Mutations in a nanobody against a chemosensory protein

The target is a chemosensory protein from Ditrysia, the group that includes most moths and butterflies.

Target sequence, possibly one domain of the protein: MKFIIVLALVAVALARPDDSHYDSKYDDFNVDEIIGNERLLKAYAHCFIGDGKCTPEGNDFKKWIPESTASSCGKCTPKQKILVAKTIKAIQTKLPTEYETLNKQIDPEGKYGDDLQKFLSEFGN

Starting sequence of the binder, a 122-residue nanobody (VHH): DVQLVESGGGLVQPGGSLRLSCAASGFTSDIESMGWFRQAPGKEREFIGAIIIDDGFPFYAVSEKGRFTISRDNSKNTLYLQMNSLRPEDTAVYYCAAAEGVGPTDEEYQYWGQGTLVTVSS

Predicted starting complex, target first:
């Protein structure tokens, strides 16, 4: 009991919201607007690949992609998991060439493929 | 030749509203979207939002908080920016732009107006 309480207090002090999750200001992204237009989605996909210009927010998402791929969005807030999964699924289904390029960059050995498909099926509806 | 002419800029008090217009002419069939950008002194040009011409759907910068509304009058080939609840940080030159594609960054836009100044001050 005492060790559990001490660990909980230490975990709370070490796991402050700004250290444990991506900034919650991104929870309110309107990804349905982006994924609803293939030409707009393509512009964001090329930002993530690195051969298209990024908005400031696009740059932040681009930085998340390697870490989130390795952790199944472990640092994402619940809303961000939905946003990320919907976006990746839309790229996967509507932009297969861009998806293949991005996936090859992030996970060239295919280490996270099963975890990614599980994540997309749970959050990307 | 493609021409874009902005109008409606001026001095407005904080909390006020302003509607900008962009008269467009000479569009080719390759033009897919029109949009609004702004540039404050000493800052990079910032995307506000755009409208896709063939389906009329607007889309906005992710940071947009719903104070601005983009609309288009197809019969007059005029793009509008309705700005509400204006703040001093909205002071900038506002540009109309047109693109032979769709995207949220200035690299998608090939045609630019001269800009109209909006000043938000007491």
């Amino acid at each position: 009991m005492k060790f559990i309480i001490v660990l909980a207090l230490v975990a709370v002090a070490l796991a402050r919201p700004d250290d444990s999750h991506y900034d919650s200001k991104y929870d309110d992204f309107n990804v349905d607007e982006i994924i609803g237009n293939e030409r707009l989605l393509k512009a964001y996909a090329h930002c993530f690949i690195g051969d298209g210009k990024c908005t400031p927010e696009g740059n932040d998402f681009k930085k998340w992609i390697p870490e989130s791929t390795a952790s199944s969005c472990g640092k994402c807030t619940p809303k961000q998991k939905i946003l990320v999964a919907k976006t990746i699924k839309a790229i996967q289904t509507k932009l297969p060439t861009e998806y293949e390029t991005l996936n090859k960059q992030i996970d060239p050995e295919g280490k996270y493929g099963d975890d990614l498909q599980k994540f997309l099926s749970e959050f990307g509806n | 030749d493609v021409q874009l002419v902005e109008s409606g800029g001026g001095l407005v008090q904080p909390g006020g509203s302003l509607r900008l217009s962009c008269a467009a002419s000479g569009f080719t069939s390759d033009i897919e979207s029109m949009g609004w950008f702004r540039q404050a002194p000493g800052k990079e040009r910032e995307f506000i939002g755009a409208i896709i011409i063939d389906d009329g759907f607007p889309f906005y910068a992710v940071s947009e908080k719903g104070r601005f509304t983009i609309s288009r009058d197809n019969s007059k080939n005029t793009l509008y920016l309705q700005m509400n609840s204006l703040r001093p940080e909205d002071t900038a030159v506002y540009y109309c732009a047109a693109a032979e594609g769709v995207g949220p960054t200035d690299e998608e836009y090939q045609y630019w107006g001269q800009g109209t100044l909006v000043t938000v001050s007491s």

The site on the target comprises Asp32, Glu33, Gly36, Arg39, Leu40, Ala43, Tyr44 and Glu57 in helices, and Asn37, Lys53, Cys54 and Thr55 in loops. Numbering is sequential along each chain and follows no antibody scheme. Every structure and outcome here is computed, and none is measured. Each mutation is made in the nanobody, and each mutant is compared with its parent, the best design up to that point.

What does p.Phe59Tyr do in CDR2, where the phenylalanine rests against the target's Glu33 and Leu40?

Prediction: The mutant is less likely to bind, by the model, and the parent stays. It cannot be placed on the target with confidence, so its contacts are unknown. The added hydroxyl may be hard to accommodate where a plain nonpolar ring fits.

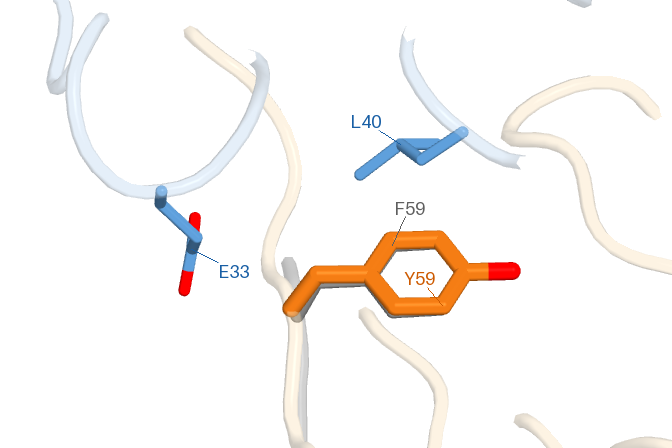
The p.Phe59Tyr site with target Glu33 and Leu40; in close-ups the old side chain is gray, the new one orange and target residues blue. Throughout, dashed lines are the polar contacts of just the one model drawn; the text follows the consensus of the predictions, so the two can differ.

Asp55 in CDR2 only grazes the target's Asn37 and Arg39. What follows from lengthening it with p.Asp55Glu?

Prediction: Predicted binding is greatly reduced, and the mutation is dropped. No reliable complex emerges. The charge is the same, so the extra methylene may suit the loop poorly, but the faint original contacts do not explain so large an effect.

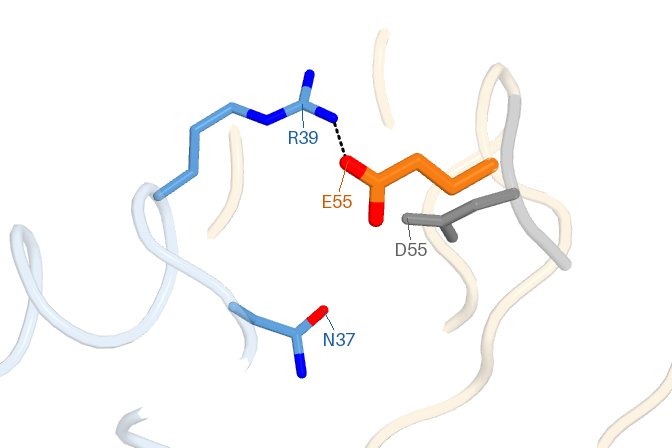
The p.Asp55Glu site with target Asn37 and Arg39.

How does p.Phe57Tyr fare, at a CDR2 position where phenylalanine makes no consistent contact with the target?

Prediction: The mutation is predicted to improve binding, and this mutant becomes the parent. Tyr57 forms a hydrogen bond to the backbone of target Glu33 and lies against Glu33, Gly36 and Asn37. The hydroxyl probably anchors the ring over the helix, where the target's glycine leaves room for a close approach.

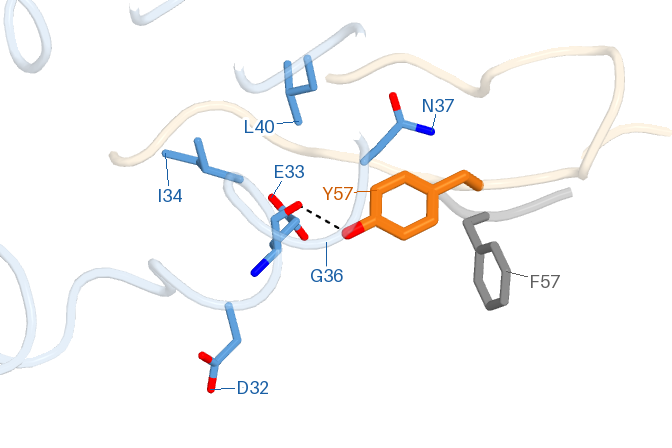
The p.Phe57Tyr site with target Asp32, Glu33, Ile34, Gly36, Asn37 and Leu40.

Asp54 in CDR2 forms a salt bridge with target Arg39. What is the effect of p.Asp54Thr?

Prediction: The change is disfavored by the calculation, so Asp54 stays. Thr54 still makes a hydrogen bond to the arginine. A neutral hydroxyl lacks the charge attraction of a carboxylate, which probably makes it only a partial substitute.

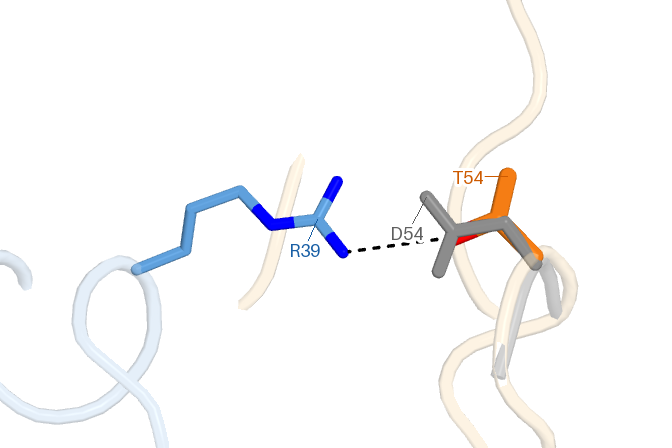
The p.Asp54Thr site with target Arg39.

What if the same aspartate, paired with target Arg39, becomes an amide through p.Asp54Gln?

Prediction: This mutation is predicted to impair binding severely and is not kept. Gln54 hardly meets the arginine. Both replacements remove the charge, but the short threonine retains a hydrogen bond and the longer glutamine does not, suggesting that length matters here as well as charge.

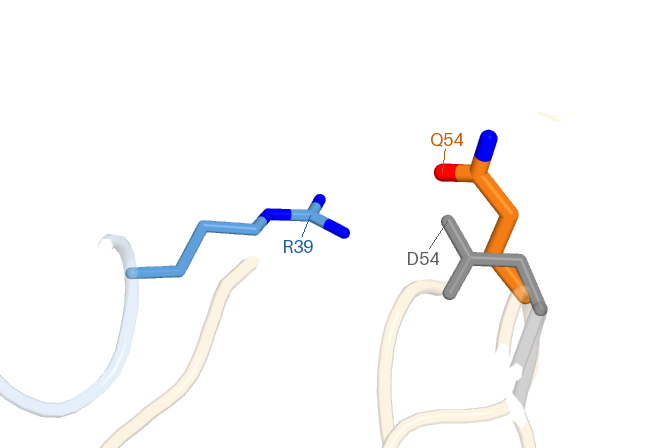
The p.Asp54Gln site with target Arg39.

In the parent, Pro104 of CDR3 sits against the target's Tyr44 and Thr55. What comes of p.Pro104Leu?

Prediction: Predicted binding is improved, and Leu104 joins Tyr57 in the new parent. The leucine contacts target Ala43 and Tyr44, a patch that plausibly suits a longer nonpolar side chain. Other contacts change too: nanobody Ile52 and Asp54 now press against target Arg39, and nanobody Asp55 gains a hydrogen bond to target Asn37. Meanwhile, nanobody Thr105 loses touch with the target's Lys53, Cys54 and Thr55. The benefit may therefore come partly from a resettling of the interface.

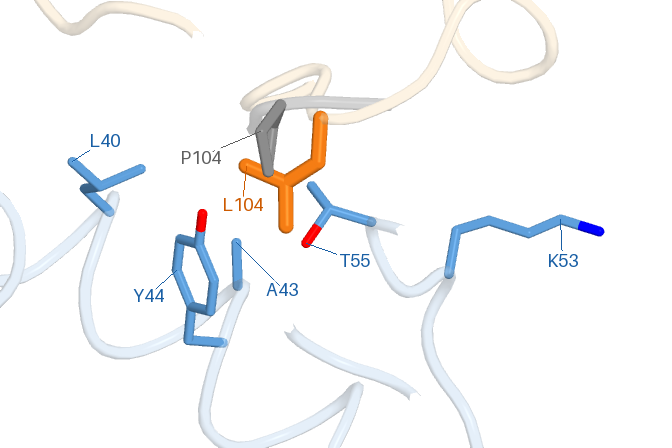
The p.Pro104Leu site with target Leu40, Ala43, Tyr44, Lys53 and Thr55.

Glu107 in CDR3 makes a salt bridge with target Lys53. What happens when p.Glu107Asp shortens it?

Prediction: Predicted binding is essentially unchanged, and the parent keeps Glu107. Asp107 preserves the salt bridge and also lies against the lysine. The long, flexible lysine side chain can presumably adjust to either acid.

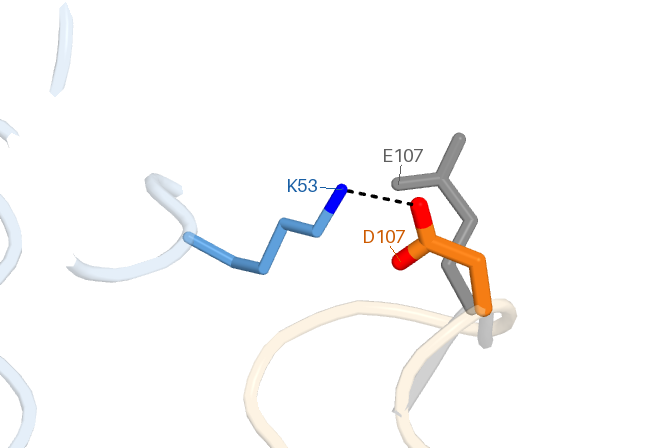
The p.Glu107Asp site with target Lys53.

What does p.Glu107Tyr do, putting an aromatic ring in place of this partner of target Lys53?

Prediction: The calculation strongly disfavors the mutant, which is set aside. Tyr107 finds no lasting contact with the target. The likely cost is the lost salt bridge, with no packing by the ring to make up for it.

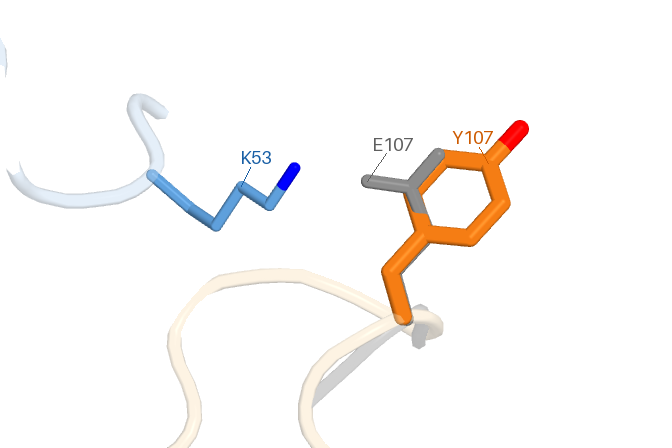
The p.Glu107Tyr site with target Lys53.

Nanobody Leu104 contacts the target's Ala43 and Tyr44. How does the design respond to p.Leu104Thr?

Prediction: By the model, it is far less likely to bind, and Leu104 is retained. The mutant has no dependable placement on the target. Threonine is shorter, more polar and branched near the backbone, so it probably cannot cover this patch as leucine does.

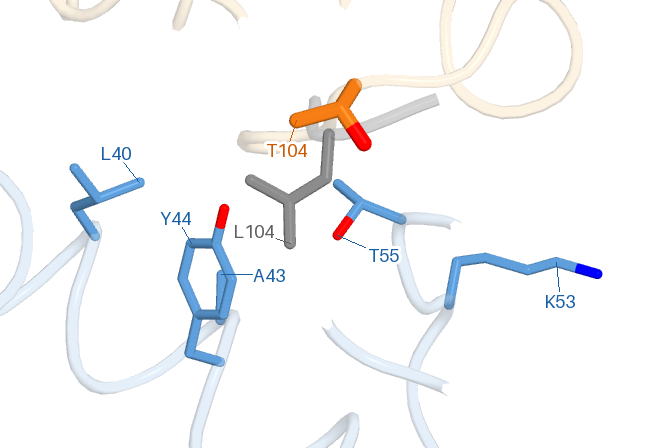
The p.Leu104Thr mutant laid onto the parent's pose, with target Leu40, Ala43, Tyr44, Lys53 and Thr55.

What is the result of p.Glu107Trp, which exchanges the glutamate bridging to target Lys53 for an indole ring?

Prediction: Predicted binding is sharply reduced, and the parent stands. Trp107 makes no consistent target contact, and the nanobody shifts its position. Taken with the aspartate and tyrosine mutants, this suggests that position 107 contributes through negative charge, which aromatic surface does not replace.

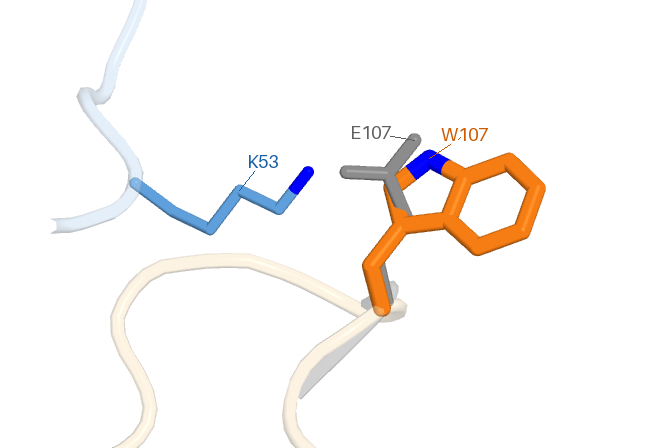
The p.Glu107Trp site with target Lys53.

Nanobody Tyr57 hydrogen-bonds to the backbone of target Glu33 and lies against Glu33, Gly36 and Asn37. What does p.Tyr57Phe do in the present parent?

Prediction: The reversal is strongly disfavored by the calculation, so Tyr57 stays. Phe57 touches the same three target residues but cannot make the hydrogen bond. Because the ring keeps its neighbors, the comparison points to the hydroxyl as the source of tyrosine's advantage.

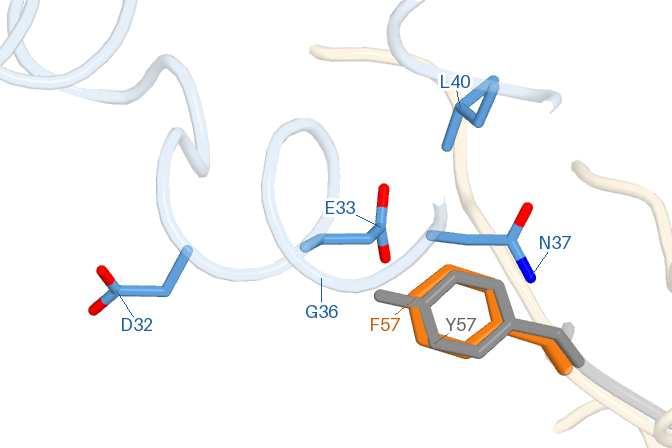
The p.Tyr57Phe site with target Asp32, Glu33, Gly36, Asn37 and Leu40.

Glu32 in CDR1 forms a salt bridge with target Arg39. What follows from p.Glu32Arg?

Prediction: The mutation is predicted to impair binding greatly and is discarded. The model settles on no reliable arrangement of the two proteins. Reversing the charge removes an acidic partner from the target's arginine and probably sets two positive groups against each other.

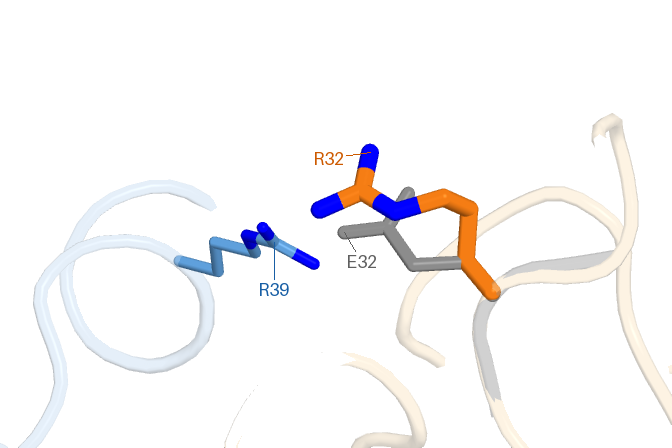
The p.Glu32Arg mutant laid onto the parent's pose, with target Arg39.

How does p.Phe59Asn fare, replacing the ring that rests on target Glu33 and Leu40 with a small amide?

Prediction: This mutant is much less likely to bind, by the model, and is not carried forward. Its position on the target is uncertain. Asparagine presumably offers too little nonpolar surface to cover the target's leucine and the carbon portion of its glutamate.

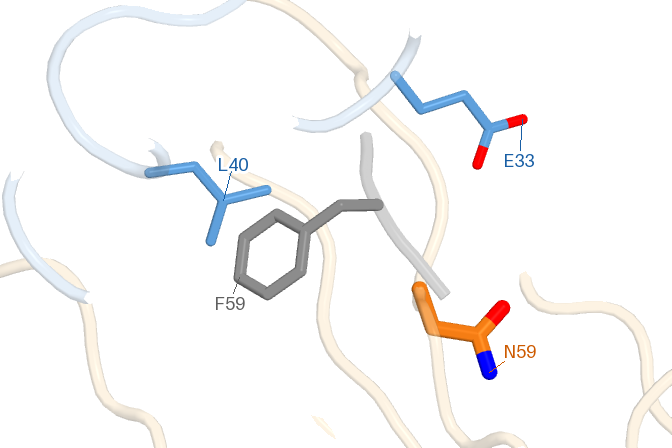
The p.Phe59Asn site with target Glu33 and Leu40.

What does p.Glu32Asp do to the nanobody, whose Glu32 pairs with target Arg39?

Prediction: The calculation favors neither version, and Glu32 remains. The nanobody's new Asp32 keeps the salt bridge and rests against the arginine, while nanobody Asp54 loses its packing contact with that residue. Alongside the arginine mutant, this suggests that negative charge matters more than exact length at position 32.

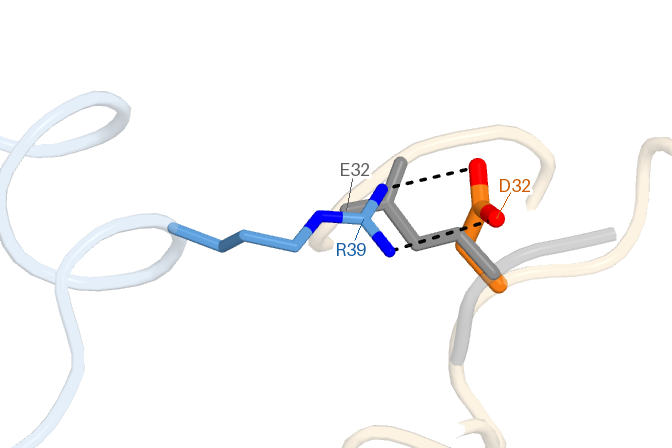
The p.Glu32Asp site with target Arg39.

Glu108 in CDR3 lies against target Lys53. What is the effect of p.Glu108Trp?

Prediction: Predicted binding is much reduced, so the glutamate stays. No trustworthy complex is obtained. The bulky ring may crowd the interface, or the loss of negative charge near the lysine may matter; a single mutant cannot separate these explanations.

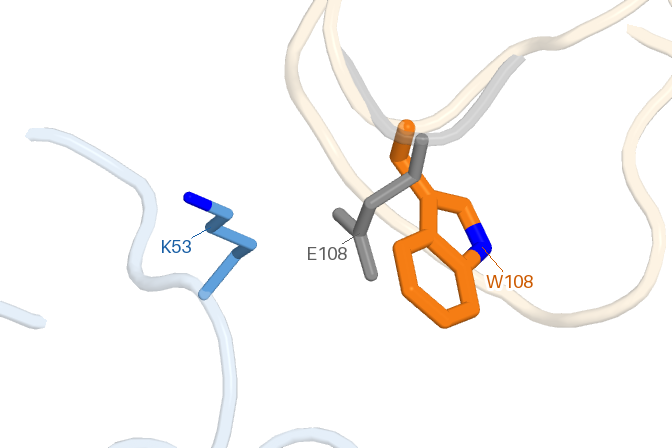
The p.Glu108Trp mutant laid onto the parent's pose, with target Lys53.

What comes of p.Phe59Pro, at the phenylalanine that contacts target Glu33 and Leu40?

Prediction: Proline is heavily disfavored by the calculation, and Phe59 is kept. The mutant cannot be positioned reliably. Proline removes the aromatic surface and may also distort the backbone. With tyrosine and asparagine disfavored too, the position appears to prefer a large, wholly nonpolar ring.

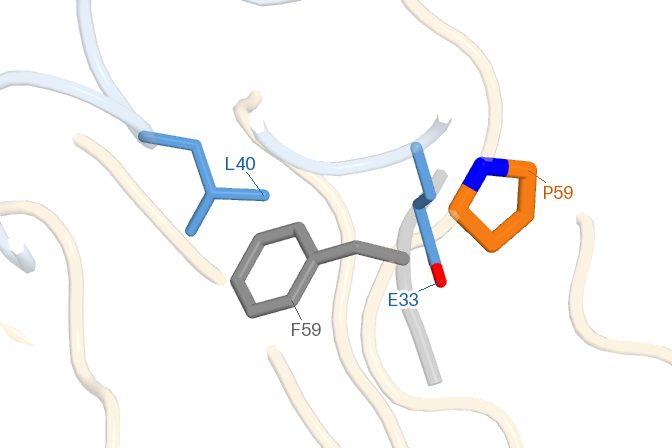
The p.Phe59Pro site with target Glu33 and Leu40.

Gly56 in CDR2 has no regular contact with the target. What happens with p.Gly56Asn?

Prediction: The mutant is more likely to bind, by the model, and becomes the parent. Asn56 has no regular target contact either. Nearby, nanobody Ile52 gains a contact with target Leu40 and nanobody Asp55 gains a salt bridge with target Arg39, while nanobody Asp54 loses its packing against that arginine. Asparagine may act indirectly, by encouraging a loop shape that presents its neighbors better.

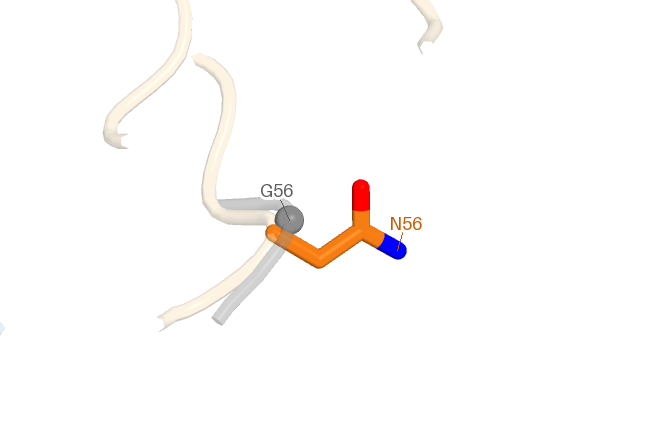
The p.Gly56Asn site, with no target residue close enough to be drawn.

Nanobody Leu104 rests on the target's Ala43 and Tyr44. How does p.Leu104Val compare?

Prediction: The mutation is predicted to impair binding, and the parent keeps leucine. Val104 touches target Thr55 instead of Ala43 and Tyr44. Proline, threonine and valine all have less reach than leucine, which suggests that a side chain here needs enough length, as well as nonpolar character, to cover the helix patch.

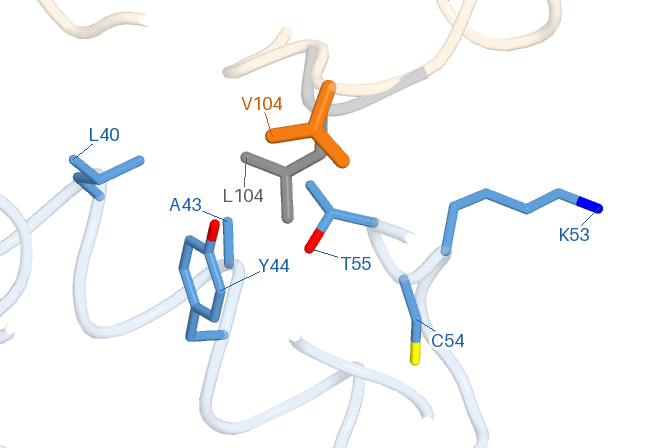
The p.Leu104Val site with target Leu40, Ala43, Tyr44, Lys53, Cys54 and Thr55.

Which design is best overall? It is p.Gly56Asn/p.Phe57Tyr/p.Pro104Leu. Its predicted binding is greatly improved over the starting design, and its interface is modelled with confidence.

Final sequence: DVQLVESGGGLVQPGGSLRLSCAASGFTSDIESMGWFRQAPGKEREFIGAIIIDDNYPFYAVSEKGRFTISRDNSKNTLYLQMNSLRPEDTAVYYCAAAEGVGLTDEEYQYWGQGTLVTVSS

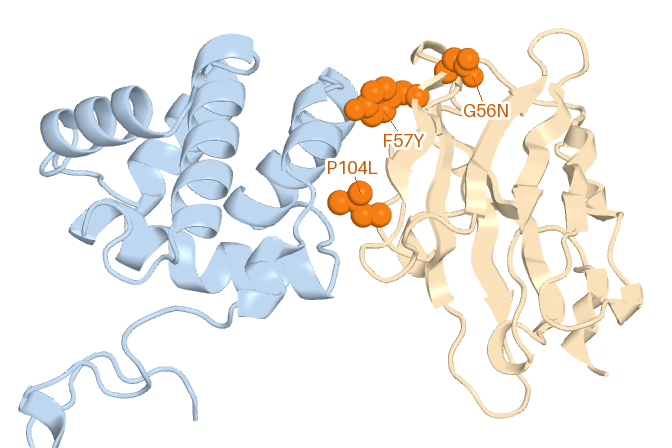
The whole final complex, with the target pale blue, the nanobody pale orange and the side chains that differ from the start as orange spheres.

What does this target want from a binder? The predictions favor acidic side chains around two positive target residues. Target Arg39 makes salt bridges with nanobody Glu32, Asp54 and Asp55, the last of which also hydrogen-bonds to target Asn37. Target Lys53 pairs with nanobody Glu107 and touches Glu108. Either acid serves at nanobody positions 32 and 107, whereas aspartate is preferred to the alternatives tried at 54 and 55.

Along the target's helical surface, the predictions favor three nanobody side chains: Tyr57 for its hydrogen bond to the backbone of target Glu33, Phe59 for its plain ring against target Glu33 and Leu40, and Leu104 for its reach to target Ala43 and Tyr44. Nanobody Asn56 is favored over glycine, perhaps through loop shape. The remaining contacts are untested by mutation: nanobody Ile52 and Val102 lie against target Arg39 and Leu40, Val102 also meets target Ala43, and framework residues Tyr60 and Val62 meet target Glu33 and Glu57, respectively.

In the nanobody, the predictions argue against a positive charge at 32, neutral replacements at 54, a longer acid at 55, and aromatic rings at 107 or 108. They also disfavor removing the hydroxyl at 57, adding a hydroxyl or giving up the ring at 59, and shorter or polar side chains at 104.